# Designing a minibinder against a putative DNA-binding protein from Bacteroidota

Target sequence, possibly one domain of the protein: MSQKVIHRIVRLDFLIRTKSTGTPKQLAKKLAISERTLYIYIAFLKQLGAVIRYCRSRNCYYYEEEGYFICGFVKSGVS

Starting binder, 68 residues: SERRRFAEMMAVLMRVAREAVRRARENGLSKREAIALIRREVPGPGGDVAVEMFEDLWEDDEAEAAND

Folding the sequences together gives this model.
Amino acid sequence: MSQKVIHRIVRLDFLIRTKSTGTPKQLAKKLAISERTLYIYIAFLKQLGAVIRYCRSRNCYYYEEEGYFICGFVKSGVS
Amino acid sequence: SERRRFAEMMAVLMRVAREAVRRARENGLSKREAIALIRREVPGPGGDVAVEMFEDLWEDDEAEAAND
Repeated sequence: MSQKVIHRIVRLDFLIRTKSTGTPKQLAKKLAISERTLYIYIAFLKQLGAVIRYCRSRNCYYYEEEGYFICGFVKSGVS
Repeated sequence: SERRRFAEMMAVLMRVAREAVRRARENGLSKREAIALIRREVPGPGGDVAVEMFEDLWEDDEAEAAND
């Protein structure tokens, strides 16, 4: 089934969690989306309660708080 | 939990997108008209996500129509 949007948002969550996004332009390229679509996905995650910030020195998005409110990616080892 | 909340929201948005495809087929709506329906029903970032889902479904639908 064509679930590209879900896969992109799940992957976005993973990249933010691991601080591996790069700049907004680089991240959009990694996800094969426009920068506009990326900002929509970021806004959507924030609407669901995520606190997302950008680190200028590392050039990456990251979650401000340890736990995440959005769980498209929870390791099976967490009971 | 957060995983359950996300999954529930994604399922709702996918349902909205599928409904828009079905209504467009049944009523002869253009792609643009169907997108407008989605945004009217789901304002804000969630509606824009549903539009992305709709576009993926619409692309698949056009590919199937071209084959058969």

The site on this putative DNA-binding protein is mostly helical, with hydrophobic Ile6, Ile9, Phe44 and Leu48 bordered by polar residues such as Gln47. The binder meets it through helices 1 and 3. All structures and binding effects here are computed, with none measured. Each step edits the incumbent, the best binder so far, and edits carry forward only when they produce a new incumbent.

## Helix 3 and its flanks

Step 1. Binder Val49 rests on target Ile9 and Phe44. What does Val49→Ile do?

Prediction: Binding is predicted to stay about the same. Ile49 also reaches target Tyr41, and binder Glu52 gains a salt bridge to target Arg8, but these additions bring no clear benefit.

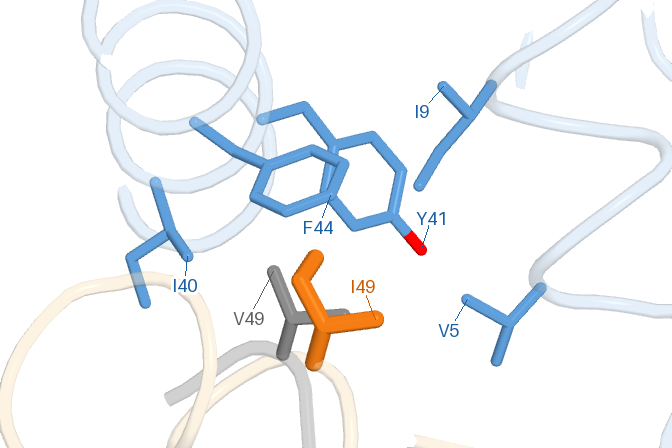
Val49→Ile near target Ile9, Tyr41 and Phe44, with the old side chain gray, the new one orange and target residues blue. In every panel, a dashed line is a polar contact in that particular model; the text goes by what most predictions agree on, which may be fewer bonds.

Step 2. Binder Gly46 grazes target Phe44 and Gln47, and binder Asp60 grazes target Ser2. What follows from Gly46→Lys with Asp60→Glu?

Prediction: This design is predicted to bind better and becomes the incumbent. Lys46 lies against target Phe44 and Gln47, with a backbone hydrogen bond to the latter, while Glu60 only skims target Met1 and Ser2. Lysine's hydrocarbon stem may cover surface that glycine leaves bare, though neither edit is tested alone.

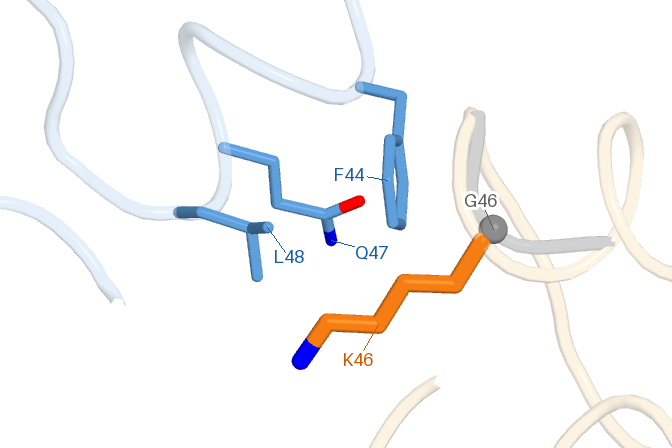
Gly46→Lys beside target Phe44, Gln47 and Leu48.

Step 3. Binder Leu57 has no consistent contact with the target. How does Leu57→Val fare?

Prediction: The edit is predicted to be harmful. Val57 brushes target Ser2, which does not explain the loss. Valine's lower helix preference may unsettle helix 3.

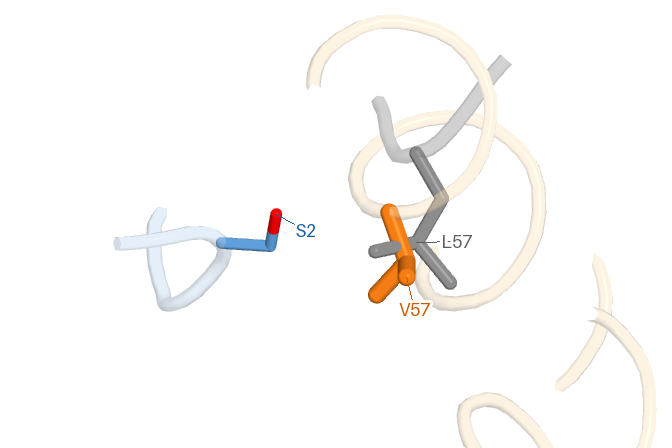
Leu57→Val beside target Ser2.

## The surface around target Phe44

Step 4. Binder Leu13 sits against target Phe44, and binder Glu60 skims target Met1 and Ser2. What happens with Leu13→Phe and Glu60→Ser?

Prediction: The variant is predicted to bind far worse, and no reliable bound structure emerges. A rigid ring might crowd target Phe44, but the serine could also contribute.

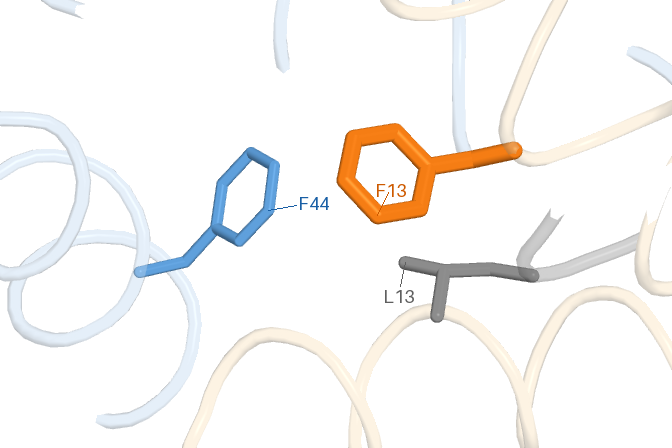
Leu13→Phe next to target Phe44.

Step 5. Binder Glu52, in helix 3, contacts target Val5. What is the effect of Glu52→Trp?

Prediction: The edit is predicted to be harmless, and the incumbent stays. Trp52 spreads over target Val5, Thr37, Ile40 and Tyr41, and binder Asp56 gains a hydrogen bond to the backbone of target Lys4. Wider contact need not improve a design.

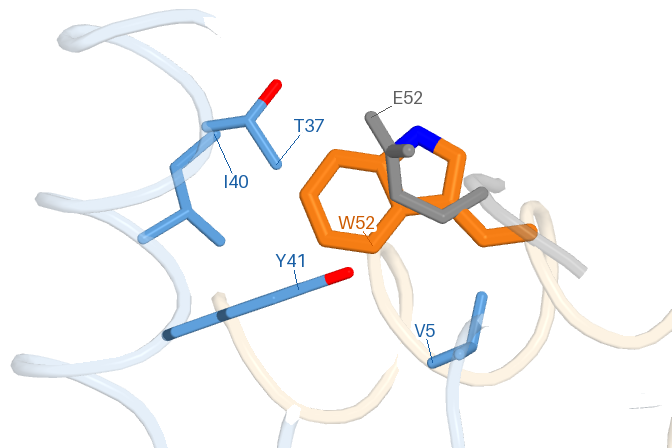
Glu52→Trp among target Val5, Thr37, Ile40 and Tyr41.

Step 6. Binder Pro45 and Lys46 both lie against target Phe44 and Gln47, and the proline also meets target Ala43. What do Pro45→Thr and Lys46→Glu do?

Prediction: Together they are predicted to be very harmful, leaving the binder's placement uncertain. Proline may shape the start of helix 3, or a carboxylate may suit this surface poorly; the effects cannot be separated.

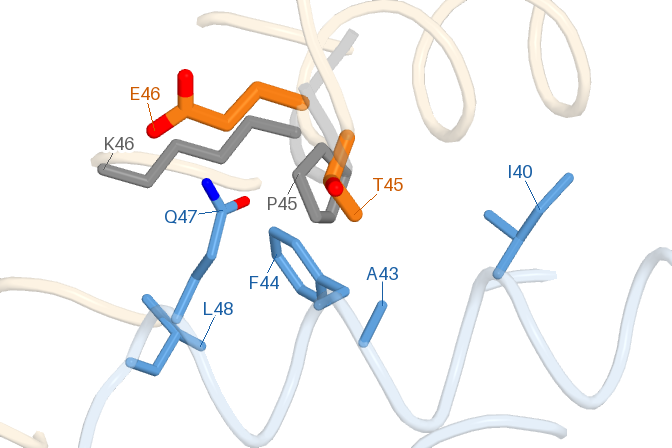
Pro45→Thr and Lys46→Glu near target Ala43, Phe44 and Gln47.

## The middle of helix 1

Step 7. Binder Met9 covers target Phe44 and Leu48, and binder Met10 covers target Ile6 and Phe44. How do Met9→Phe and Met10→Ser fare?

Prediction: This design is predicted to bind far worse, with no dependable placement on the target. Small, polar serine probably leaves hydrophobic surface uncovered, and phenylalanine may fit less easily than flexible methionine.

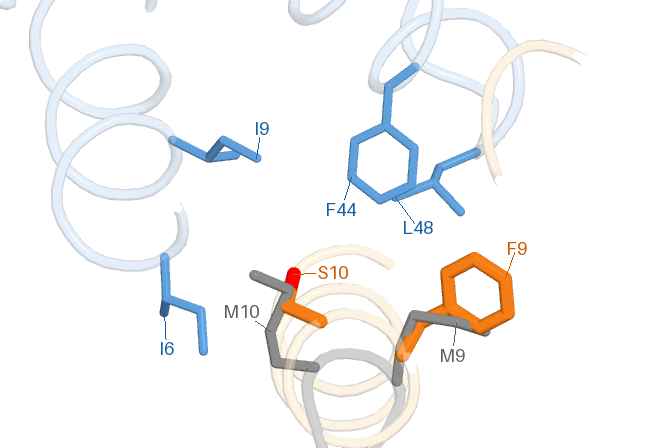
Met9→Phe and Met10→Ser with target Ile6, Ile9, Phe44 and Leu48.

Step 8. Binder Phe6 touches target Ile9 and Val10, while binder Met10 still covers target Ile6 and Phe44. What about Phe6→Met with Met10→Leu?

Prediction: The result is predicted to bind far better, so both edits carry forward. Met6 reaches target Val10, Asp13, Leu45 and Leu48, and Leu10 nestles among target Ile6, Ile9 and Phe44. Binder Glu60 also gains contact with target Met1 and a hydrogen bond to the backbone of target Ser2. The new side chains may together follow the hydrophobic surface more closely.

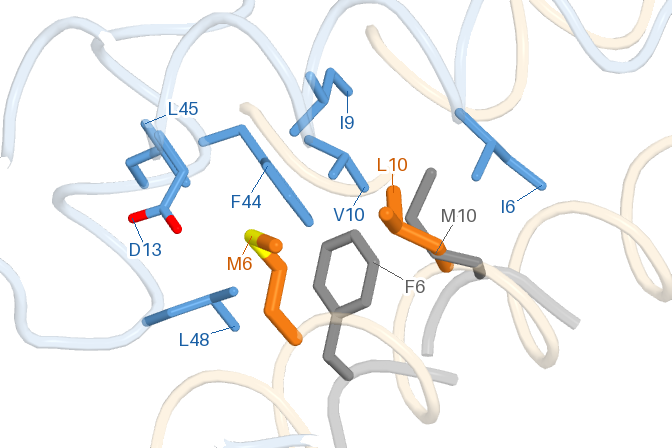
Phe6→Met and Met10→Leu among target Ile6, Ile9, Val10, Phe44, Leu45 and Leu48.

Step 9. Binder Leu10 now meets target Ile6, Ile9 and Phe44. What does Leu10→Ile do?

Prediction: The isomer is predicted to bind worse. Ile10 keeps the same partners, but binder Met53 loses target Ile6. Branching next to the backbone may disturb neighbouring packing.

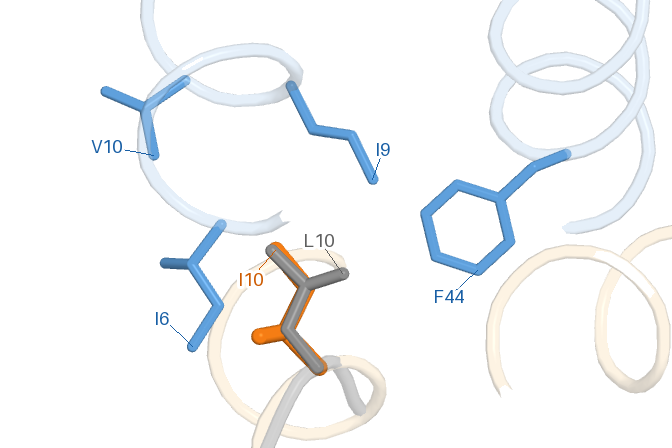
Leu10→Ile near target Ile6, Ile9 and Phe44.

## The opening turns of helix 3

Step 10. Binder Lys46 lies on target Phe44 and Gln47, with a backbone hydrogen bond to the glutamine. What follows from Lys46→Ile?

Prediction: Predicted binding hardly changes, and lysine stays. Ile46 keeps both partners without the hydrogen bond, and binder Met6 loses target Leu48. The positive charge therefore seems dispensable.

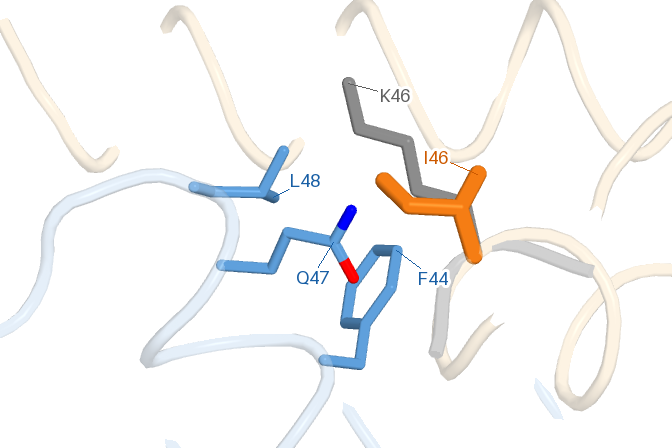
Lys46→Ile beside target Phe44, Gln47 and Leu48.

Step 11. Binder Val49 still rests on target Ile9 and Phe44. How does Val49→Ile fare in this incumbent?

Prediction: Again it is predicted to be harmless and is not kept. Ile49 adds target Tyr41, and binder Glu52 gains contact with target Val5 and a salt bridge to target Arg8, while binder Leu57 loses target Ser2. Valine appears large enough.

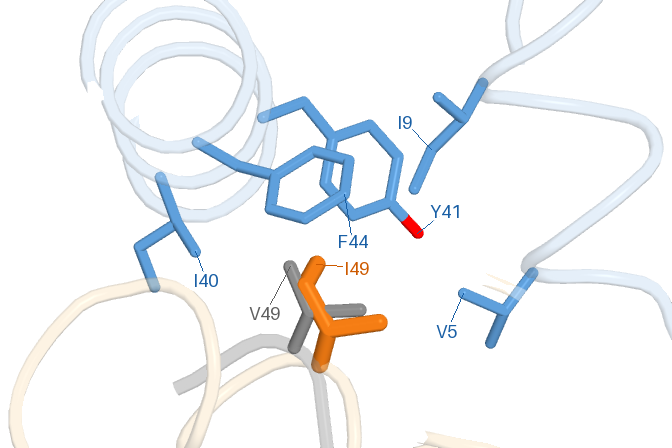
Val49→Ile near target Ile9, Tyr41 and Phe44.

## Helix 1 and the neighbouring face of helix 3

Step 12. Binder Glu2, at the start of helix 1, has no lasting target contact in the incumbent. What does Glu2→Phe do?

Prediction: The edit is predicted to be helpful and carries forward. Phe2 settles on target Leu45, Leu48 and Ala50, probably burying a nonpolar patch ill suited to glutamate. The gain comes although target Ser2 loses its contact with binder Leu57 and its hydrogen bond to binder Glu60.

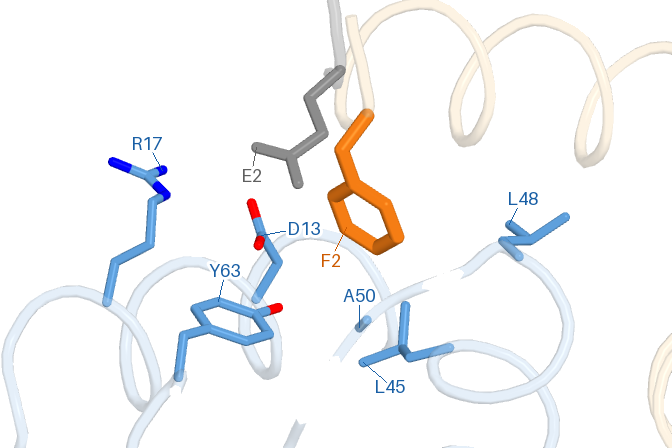
Glu2→Phe near target Leu45, Leu48 and Ala50.

Step 13. Binder Phe2 covers that patch, and binder Asp48 touches target Ile40. What happens with Phe2→Asn and Asp48→Asn?

Prediction: The variant is predicted to bind worse. Asn2 only grazes target Ala50, and Asn48 only grazes target Ile40. Binder Arg3 loses its salt bridge to target Asp13, though binder Glu60 regains its hydrogen bond. Given step 12, losing the ring is a likely contributor.

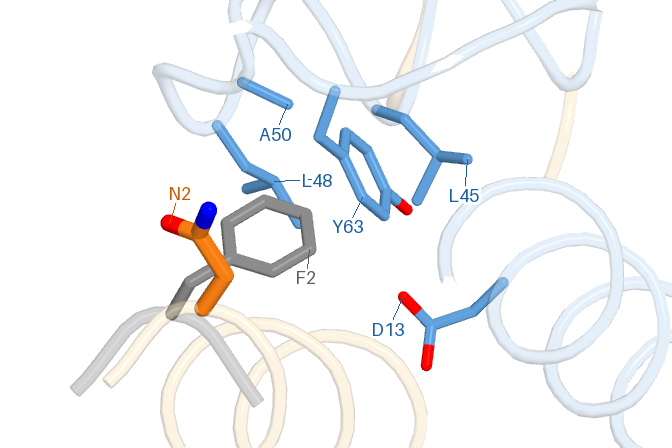
Phe2→Asn near target Asp13, Leu45, Leu48 and Ala50.

Step 14. Binder Leu10 meets target Ile6, Ile9 and Phe44, while binder Asp56 skims target Lys4 and Val5. What do Leu10→Met and Asp56→Glu do?

Prediction: The pair is predicted to be harmless, leaving the incumbent in place. Met10 keeps leucine's partners, and Glu56 leans on target Lys4. This hints that binder Met6 matters more in step 8, though no variant isolates it.

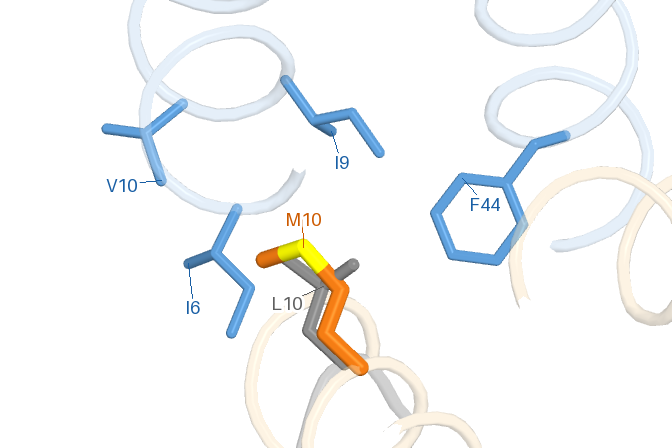
Leu10→Met beside target Ile6, Ile9 and Phe44.

Step 15. Binder Met14 contacts target Gln3 and Ile6, and binder Asp48 contacts target Ile40. What about Met14→Ser with Asp48→Ile?

Prediction: This design is predicted to bind about as well and is not kept. Ser14 merely brushes target Ser2 and Ile6, while Ile48 retains target Ile40. Elsewhere the binder gains contacts with target Tyr41 and Ser2 and loses some with target Val10 and Gln47, so the changes may cancel.

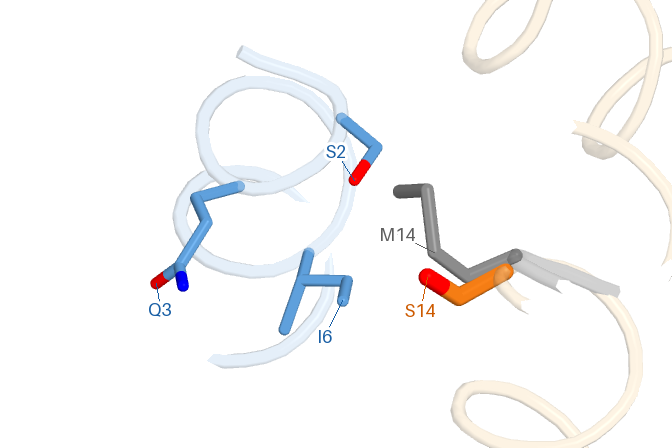
Met14→Ser beside target Ser2, Gln3 and Ile6.

Step 16. Binder Phe2 lies on target Leu45, Leu48 and Ala50, and binder Met9 on target Phe44 and Leu48. How do Phe2→Ile and Met9→Phe fare?

Prediction: The combination is predicted to be harmful. Ile2 touches target Leu48, Gly49 and Ala50 but misses Leu45. Phe9 keeps methionine's partners, while binder Met6 trades target Leu48 for Ile9. Either isoleucine's shorter reach or crowding by the new ring could be responsible.

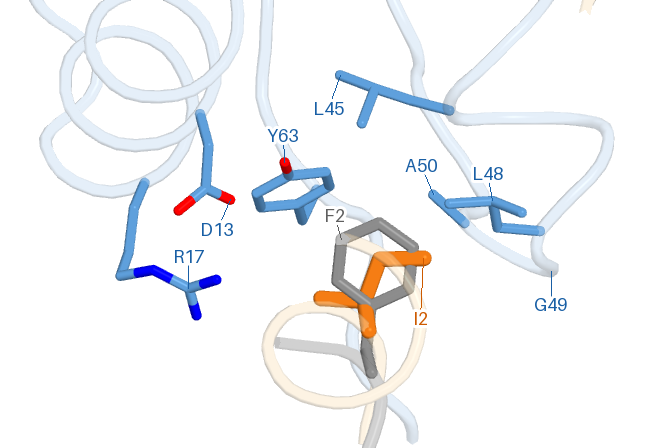
Phe2→Ile near target Leu45, Leu48, Gly49 and Ala50.

## The interface rim and beyond

Step 17. Binder Asp68, in the terminal loop, makes no regular target contact. What does Asp68→Gln do?

Prediction: The edit is predicted to be harmless and is not retained. Gln68 also stays clear of the target, which probably explains the result. Binder Glu60 regains its hydrogen bond to target Ser2 without evident benefit.

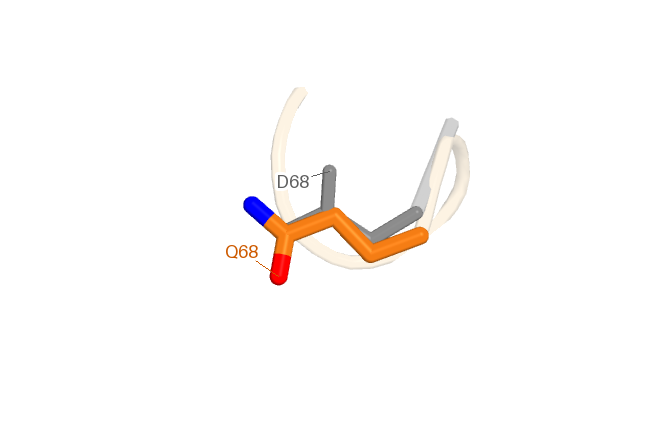
Asp68→Gln, with no target residue near enough to draw.

Step 18. Binder Val21, in helix 1, has no stable target contact, and binder Glu52 only skims target Val5, Thr37, Ile40 and Tyr41. What follows from Val21→Leu with Glu52→Leu?

Prediction: This design is predicted to bind better and becomes the incumbent. Leu52 sits against target Ile40 and Tyr41, while Leu21 remains off the interface. Since tryptophan at binder position 52 brings no gain, hydrophobicity alone seems insufficient. Leucine's shape may fit better there, or Leu21 may steady the binder's fold.

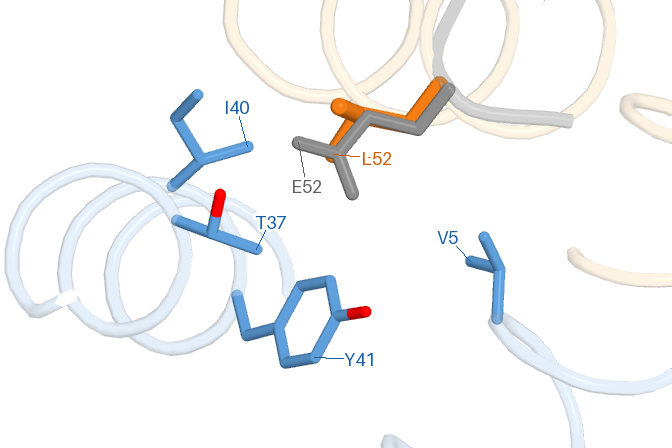
Glu52→Leu among target Val5, Thr37, Ile40 and Tyr41.

## The whole interface

The best design overall: SFRRRMAEMLAVLMRVAREALRRARENGLSKREAIALIRREVPGPKGDVAVLMFEDLWEEDEAEAAND

It carries Glu2→Phe, Phe6→Met, Met10→Leu, Val21→Leu, Gly46→Lys, Glu52→Leu and Asp60→Glu. It is predicted to bind far better than the start, with a confidently modelled interface.

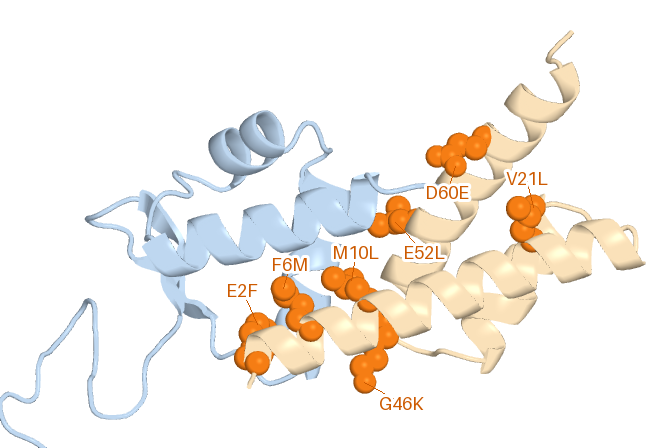
The final complex, with the target pale blue, the binder pale orange and side chains that differ from the start as orange spheres.

The predictions favor a closely fitted hydrophobic face over target Ile6, Ile9, Phe44, Leu45 and Leu48. On binder helix 1, that means an aromatic Phe2, flexible Met6 and Met9, leucine or methionine at position 10, and Leu13, with Arg3 alongside to pair with target Asp13. On binder helix 3, they favor keeping Pro45 and Met53, with lysine or isoleucine at 46, valine or isoleucine at 49, and Leu52, tested only together with Leu21.

They disfavor the β-branched replacements Ile10 and Val57 in the binder. Paired edits also suggest avoiding phenylalanine at binder positions 9 and 13, serine at 10, asparagine or isoleucine at 2, and Thr45 with Glu46. Across this site, predicted binding seems to depend more on side-chain shape than on added bulk or extra polar contacts at the rim.